Researcher: The starting design is a nanobody against a helix-turn-helix transcriptional regulator from Streptomyces.

Target: MRPSASPYCPYCKLGEPERWDNETEWIRQGFLRIPDLTDRELEMFKEMTCGPSNEELGKRLGMTVRTVKFHLENMRGKLGGLSRVQTCLLAVHHRIATCPAGHV

Starting design: DVQLVESGGGLVQAGGSLRLSCAASGFTFSGYALYWGRQAPGKGREWVSFINFRSIMIAYASSVKGRFTISRDNAKNTLYLQMNNLKPEDTALYYCAKYSESDSHRRSSWGQGTQVTVSS

Co-folded model of the target and the binder:
């Protein structure tokens, strides 16, 4: 496990490091916005790691699909206007970054 | 009791440097992700940097990237923010926070903070 983005990182070593940084910056910016989620938005965000449908989110969270859509839109706006897919990916990165055991 | 005590602020000229410290107690420091935030007079709060417990995921606000460096020393239960090339717009009360999944905890985890004032 590397402590920094050193010249020995296999992902940073060759090619286009500026392109990679640009393509993943939305993840880092999303992390700075996660504390702004309400408790209900955070609860939904954490359920998105498996890419669930709106219907499945509603079932898990005890909400109508209409309420799911409302919270999801607000959450995505707070996170920087992320797409649904980006939001799911951010949720996976969040789980990895905040679970000491690395459970995904 | 969870405690986060910030220090290292002060008055510095533009272009100068400061190193902020955040001493933590009352929880297992090495198991938590941490943030630095700031609040300038008359403005809302801004999260400026994030570091996870393994120091692999690190994030910076665009306004400070390249100038600020977050780090942690789990053996000392201490979080740091090295601030270089300071600008007047960096003037703010700086505070650290333990990552929390609760709105009330996230709001209530703010300490007293340490004032950074950057003069031109």
């Amino acid at each position: 496990m590397r402590p920094s983005a050193s010249p020995y990182c296999p992902y940073c070593k060759l090619g286009e490091p500026e392109r990679w940084d640009n393509e993943t910056e939305w993840i880092r910016q999303g992390f700075l916005r996660i504390p702004d989620l309400t408790d209900r938005e955070l609860e939904m965000f954490k359920e998105m790691t498996c890419g669930p449908s709106n219907e499945e989110l509603g079932k898990r969270l005890g909400m109508t699909v209409r309420t799911v859509k409302f919270h999801l839109e607000n959450m995505r706006g707070k996170l920087g206007g992320l797409s649904r897919v980006q939001t799911c990916l951010l949720a996976v990165h969040h789980r990895i970054a905040t679970c000491p055991a690395g459970h995904v | 009791d969870v405690q986060l005590v910030e220090s290292g602020g002060g008055l510095v000229q533009a272009g100068g440097s400061l190193r902020l410290s955040c001493a933590a107690s009352g929880f297992t420091f090495s198991g938590y992700a941490l943030y630095w935030g700031r609040q300038a007079p008359g403005k809302g709060r801004e999260w400026v940097s994030f570091i996870n417990f393994r120091s692999i995921m690190i994030a910076y606000a665009s306004s400070v990237k390249g100038r600020f460096t977050i780090s942690r020393d789990n053996a000392k239960n201490t979080l740091y923010l090295q601030m270089n090339n300071l600008k007047p717009e960096d003037t703010a009360l700086y505070y650290c926070a333990k990552y929390s999944e609760s709105d009330s905890h996230r709001r209530s985890s703010w300490g007293q903070g340490t004032q950074v004032t950057v003069s031109s």

How does the nanobody sit?

Modeller: The structures here are modelled, and every effect on binding is predicted from them rather than measured. Numbering runs sequentially along each chain, with no antibody scheme.

The binder lies across a mostly helical surface. Its Tyr35, Trp47, Phe50, Met57 and Ala59 cover the target's stretch from Arg28 to Pro35. Its Asn52, Phe53 and Tyr99 meet a second patch, from target His94 to Pro100, and CDR3 also reaches target Asp39 and Lys46.

Researcher: Binder Glu101, in CDR3, forms a salt bridge with target Lys46. How does E101T fare against the starting design?

Modeller: It is predicted to fare better, and becomes the parent, the design that further mutations build on. Thr101 rests against Lys46 and hydrogen-bonds to it through the binder's backbone. A compact side chain may fit here well enough to outweigh the lost charge pair.

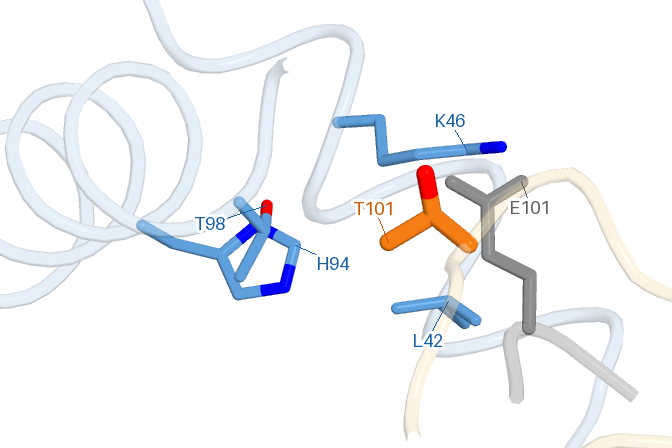
E101T, with the old side chain in gray, the new one in orange, and target Leu42, Lys46, His94 and Thr98 in blue. Only one of the repeated predictions is pictured each time, with dashes for its possible hydrogen bonds; only those that persist from model to model count as bonds in the text.

Researcher: Binder Tyr35, in CDR1, hydrogen-bonds to the target's Phe31 backbone and touches its Leu32 and Pro35. If we make Y35V, do we lose predicted affinity?

Modeller: No, it is about the same, and the parent keeps tyrosine. Valine makes no lasting target contact, but binder Tyr99 takes over the bond to Phe31, giving up its own to target His94. That rearrangement may cushion the loss.

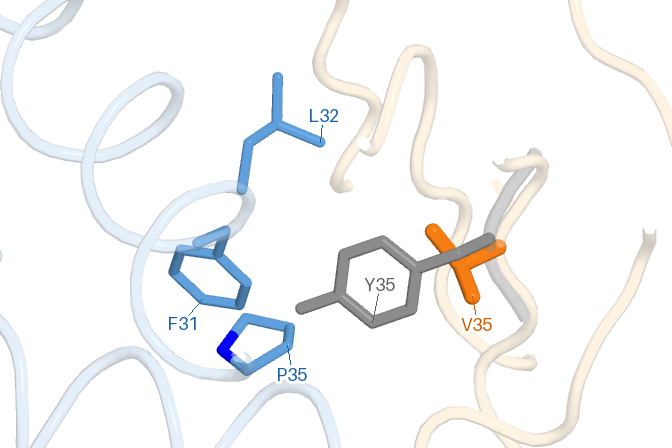
Y35V beside target Phe31, Leu32 and Pro35.

Researcher: Binder Gly31, also in CDR1, only grazes target Pro100. Is G31D a gain-of-affinity mutation?

Modeller: Yes, predicted affinity improves, and G31D is carried forward. Asp31 lies against Pro100, while binder Asn52 gains a hydrogen bond to the backbone of target Ala97. A side chain probably supplies surface that glycine lacks, and may also steady the loop.

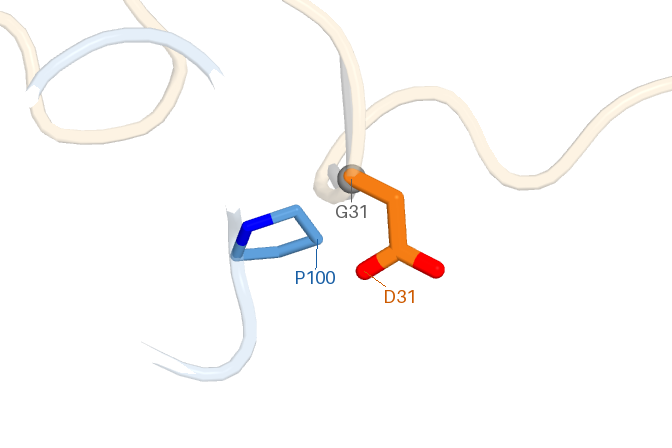
G31D beside target Pro100.

Researcher: Nearby, binder Ala33 has only marginal contact with target Thr98. After A33T, does the binder attach better than before?

Modeller: No, it is predicted to attach less well, so alanine stays. Thr33 hydrogen-bonds to the backbone of target Ala97, but binder Asn52 loses its bond there, and binder Tyr35 no longer nestles against target Phe31. The branched side chain may disturb its neighbours.

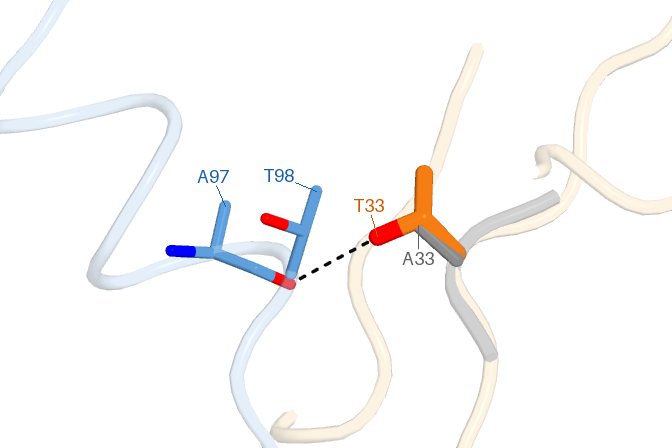
A33T beside target Ala97 and Thr98.

Researcher: Binder Asn52, in CDR2, touches target Ala97 and bonds to its backbone. How would you describe the impact of N52D on binding?

Modeller: Strongly positive, by prediction, and it joins the parent. Asp52 still touches Ala97, without the hydrogen bond. Binder Arg54 now meets target Ile96, while binder Met57 leaves Ala97. The carboxylate might help position Arg54, though these contacts hardly explain so large a gain.

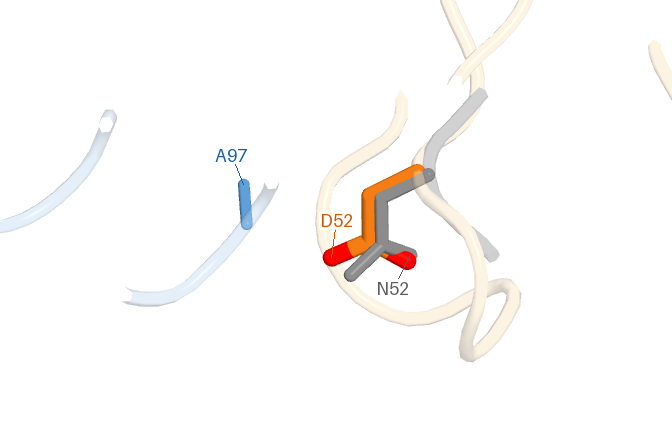
N52D beside target Ala97.

Researcher: In CDR3, binder Arg106 forms a salt bridge with target Asp39 and a hydrogen bond to the target's Leu37 backbone. Would swapping the parent for the R106Y design improve our hit?

Modeller: No, it is a lateral change in the predictions, and is not adopted. Tyr106 finds no stable partner. Binder Arg107 instead pairs with Asp39 and touches target Pro35, while binder Asp103 leaves the like-charged Asp39. Those shifts may compensate.

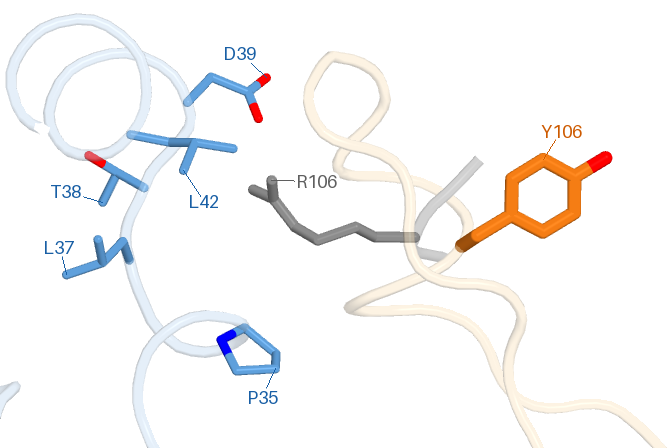
R106Y near target Pro35, Leu37 and Asp39.

Researcher: R106W replaces the same arginine, with its links to target Leu37 and Asp39. How does it compare with the parent?

Modeller: It is expected to fare about equally, so the parent stands. Trp106 leans on target Pro35, and binder Asp103 again parts from Asp39. Nonpolar contact and reduced repulsion may balance the lost polar bonds.

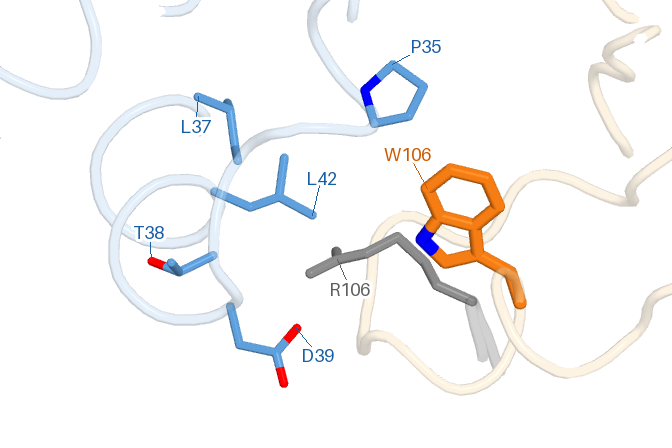
R106W near target Pro35, Leu37 and Asp39.

Researcher: Binder Arg54, in CDR2, lies against target Ile96. If we make R54I, do we lose affinity?

Modeller: Yes, predicted affinity falls, and arginine stays. Ile54 has no persistent contact with the target. Although isoleucine is hydrophobic like its would-be partner, it probably lacks the reach of arginine's long, flexible chain.

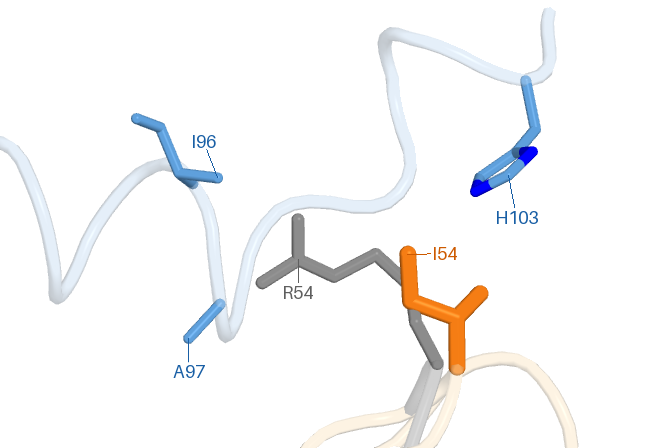
R54I near target Ile96, Ala97 and His103.

Researcher: R106V puts a small branched residue where the binder's arginine bonds to target Leu37 and Asp39. Does it gain affinity?

Modeller: No, computed affinity is essentially unchanged, and we keep the parent. Val106 touches target Pro35, and binder Thr101 settles against target His94 and Thr98. These contacts could offset the loss, or the arginine's bonds may simply be worth little.

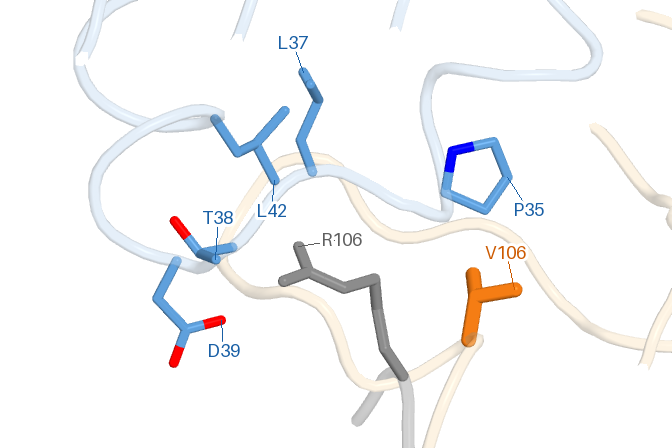
R106V near target Pro35, Leu37 and Asp39.

Researcher: And with R106L, where leucine replaces that partner of target Leu37 and Asp39, does the binder attach better?

Modeller: No, it is modelled to attach about as before, leaving the parent in place. Leu106 holds no regular target contact, and nothing new appears elsewhere. This suggests that the salt bridge adds little overall, as is common when water competes for charged groups.

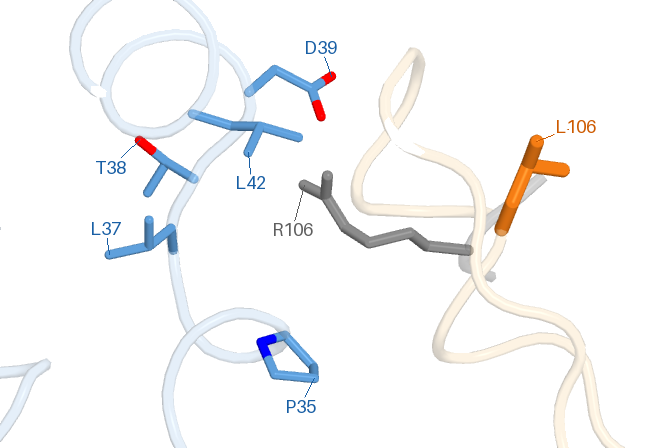
R106L near target Pro35, Leu37 and Asp39.

Researcher: Binder Asp103, in CDR3, touches target Asp39, bringing negative charges together. What impact does D103N have on binding?

Modeller: Most likely negligible, according to the prediction, so Asp103 remains. Asn103 removes the charge conflict and hydrogen-bonds to Asp39. That looks favorable, and the contacts do not explain why it brings no gain.

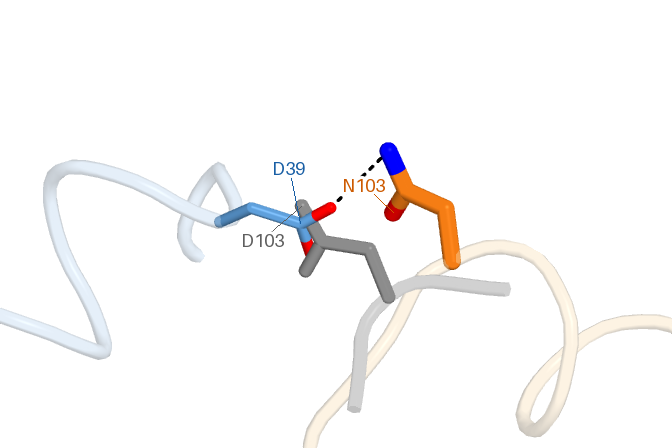
D103N beside target Asp39.

Researcher: Binder Phe50, in CDR2, sits against target Phe31. Would moving to the F50I design improve our hit?

Modeller: No, it is a predicted setback, and phenylalanine stays. Ile50 touches target Phe31 and Leu32. Binder Trp47 gains contacts with target Leu32 and Asp36, and binder Met57 with target Arg28, while binder Ala59 loses Leu32. The fit between aromatic rings may matter more than the added contacts.

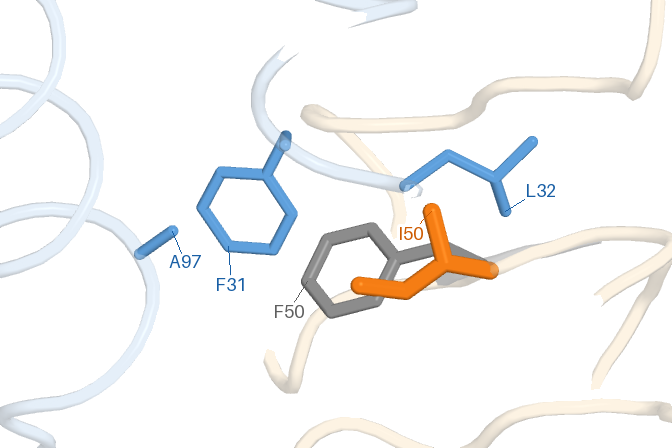
F50I beside target Phe31, Leu32 and Ala97.

Researcher: Binder Asp31 rests on target Pro100. How does D31E fare compared with the parent?

Modeller: About equally in predicted binding, so aspartate is retained. Glu31 touches the same proline, suggesting that this position has room for either length of acidic side chain.

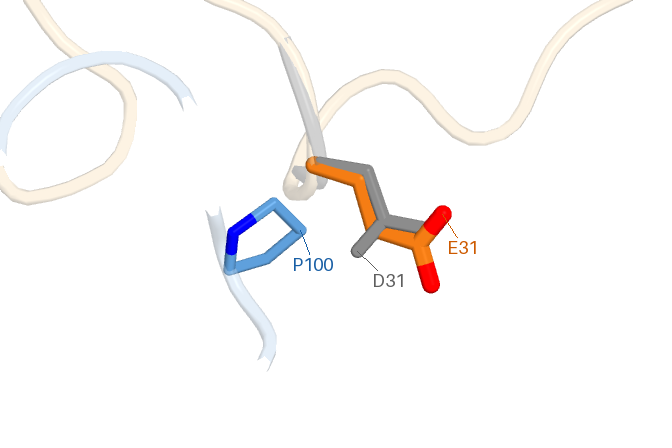
D31E beside target Pro100.

Researcher: R106K keeps the positive charge of the binder arginine that bonds to target Leu37 and Asp39. Do we lose affinity?

Modeller: No, predicted affinity is kept, and the parent is unchanged. Despite its charge, Lys106 does not engage the target consistently. This again suggests that the arginine's contacts are dispensable.

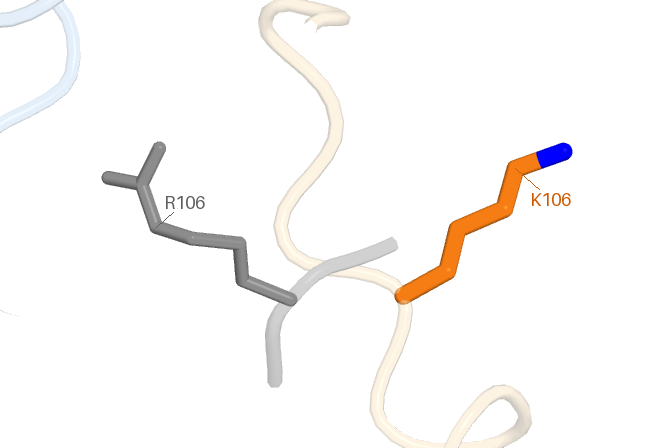
R106K, with the old binder laid onto the new pose and no target residue close enough to draw.

Researcher: Binder Asp52 touches target Ala97. Is D52W a gain-of-affinity mutation?

Modeller: No, it sharply reduces predicted affinity and is dropped. Trp52 touches target Phe31 and Ala97 and bonds to the latter's backbone, and binder Trp47 and Phe50 gain contacts too. However, binder Asp31 loses target Pro100, and binder Phe53 loses target Cys99 and Pro100. The bulky ring probably pushes these loops off that patch.

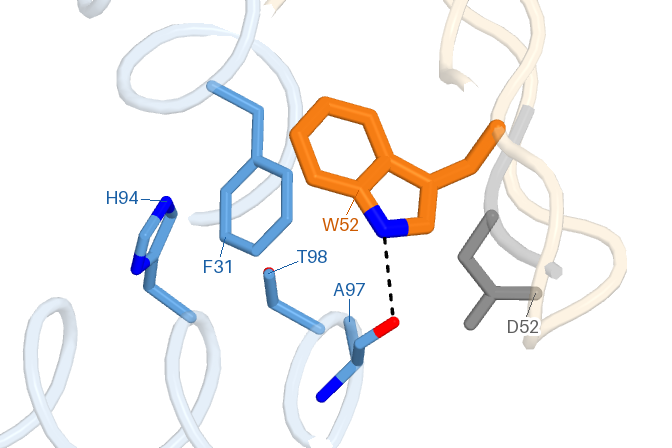
D52W among target Phe31, His94, Ala97 and Thr98.

Researcher: Binder Asp103 sits against the like-charged target Asp39. After D103P, does the binder attach better?

Modeller: No, it is expected to attach about as before, and the parent stays. Pro103 still touches Asp39, without the charge. As with asparagine, neutralizing this position makes little difference, so the repulsion is probably mild.

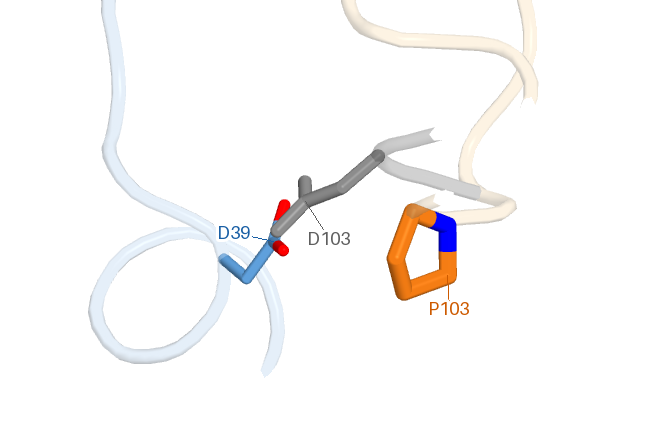
D103P beside target Asp39.

Researcher: D52Y puts tyrosine where the binder's aspartate meets target Ala97. How would you describe its impact?

Modeller: Strongly negative for predicted binding, so aspartate stays. Tyr52 reaches target Phe31, Ala97 and Thr98, but binder Asp31 and Phe53 lose target Pro100, and Phe53 also loses target Cys99. This resembles tryptophan: a large ring seems to make its own contacts at its neighbours' expense.

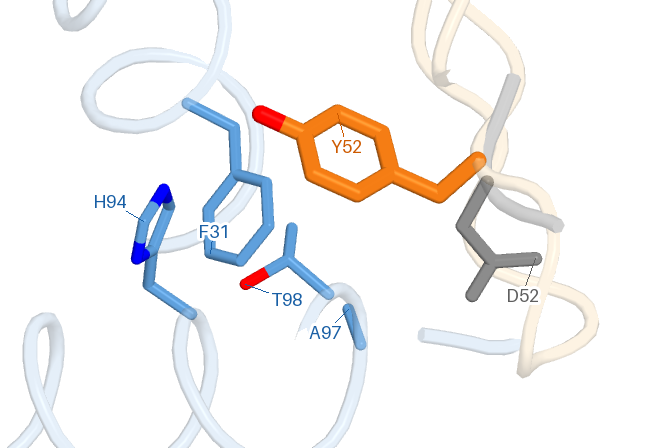
D52Y among target Phe31, His94, Ala97 and Thr98.

Researcher: D52Q replaces that aspartate beside target Ala97 with a longer, neutral amide. Would swapping the parent for it improve our hit?

Modeller: No, the prediction is a large setback, and it is not kept. Gln52 still touches Ala97, but binder Arg54 loses target Ile96. Since asparagine, glutamine and both aromatics all fall well behind aspartate, the position seems to favor short length and negative charge together.

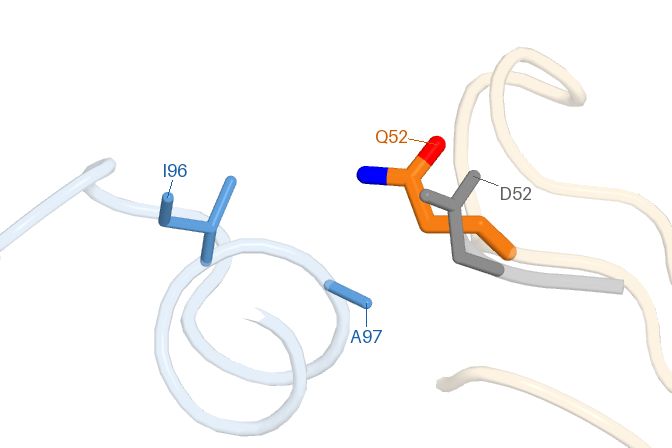
D52Q beside target Ile96 and Ala97.

Researcher: Which design is best overall?

Modeller: The one carrying G31D/N52D/E101T. It is predicted to bind far better than the start, with a confidently modelled interface.

Final design: DVQLVESGGGLVQAGGSLRLSCAASGFTFSDYALYWGRQAPGKGREWVSFIDFRSIMIAYASSVKGRFTISRDNAKNTLYLQMNNLKPEDTALYYCAKYSTSDSHRRSSWGQGTQVTVSS

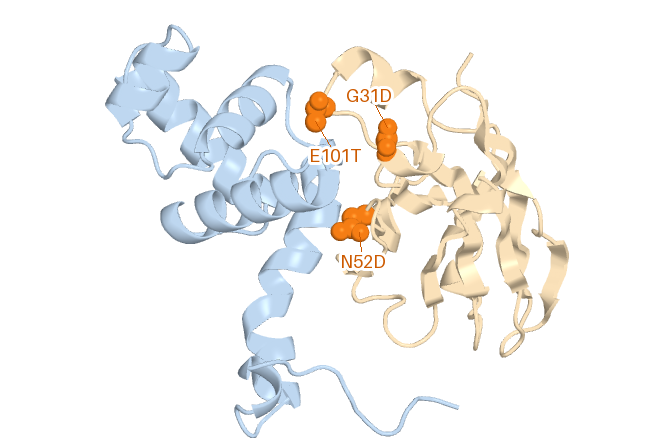
The whole final complex, with the target in pale blue, the binder in pale orange and the side chains changed by G31D/N52D/E101T as orange spheres.

Researcher: What does this target want from a binder?

Modeller: The predictions favor covering two largely nonpolar patches. Binder Tyr35, Trp47, Phe50, Met57 and Ala59 meet the one around target Phe31, Leu32 and Pro35. Binder Asp31, Asp52, Phe53, Arg54 and Tyr99 meet the one from target His94 to Pro100. Several of these are never mutated, so their importance is inferred from contacts alone.

On the binder, the strongest preference is for a short, acidic residue at 52. The predictions also favor an aromatic ring at 50, arginine's reach at 54, a small alanine at 33, and either acidic residue over glycine at 31. Threonine is preferred to glutamate at 101, although its contact with target Lys46 does not persist in the final model. Position 35 tolerates valine, and 103 and 106 accept every replacement tried without a predicted gain.

Avoid bulky or neutral amide side chains at 52, threonine at 33, and isoleucine at 50 or 54. Above all, the predictions favor keeping the binder's CDR1 and CDR2 seated along target Ile96 to Pro100, even when a larger side chain offers extra contacts of its own.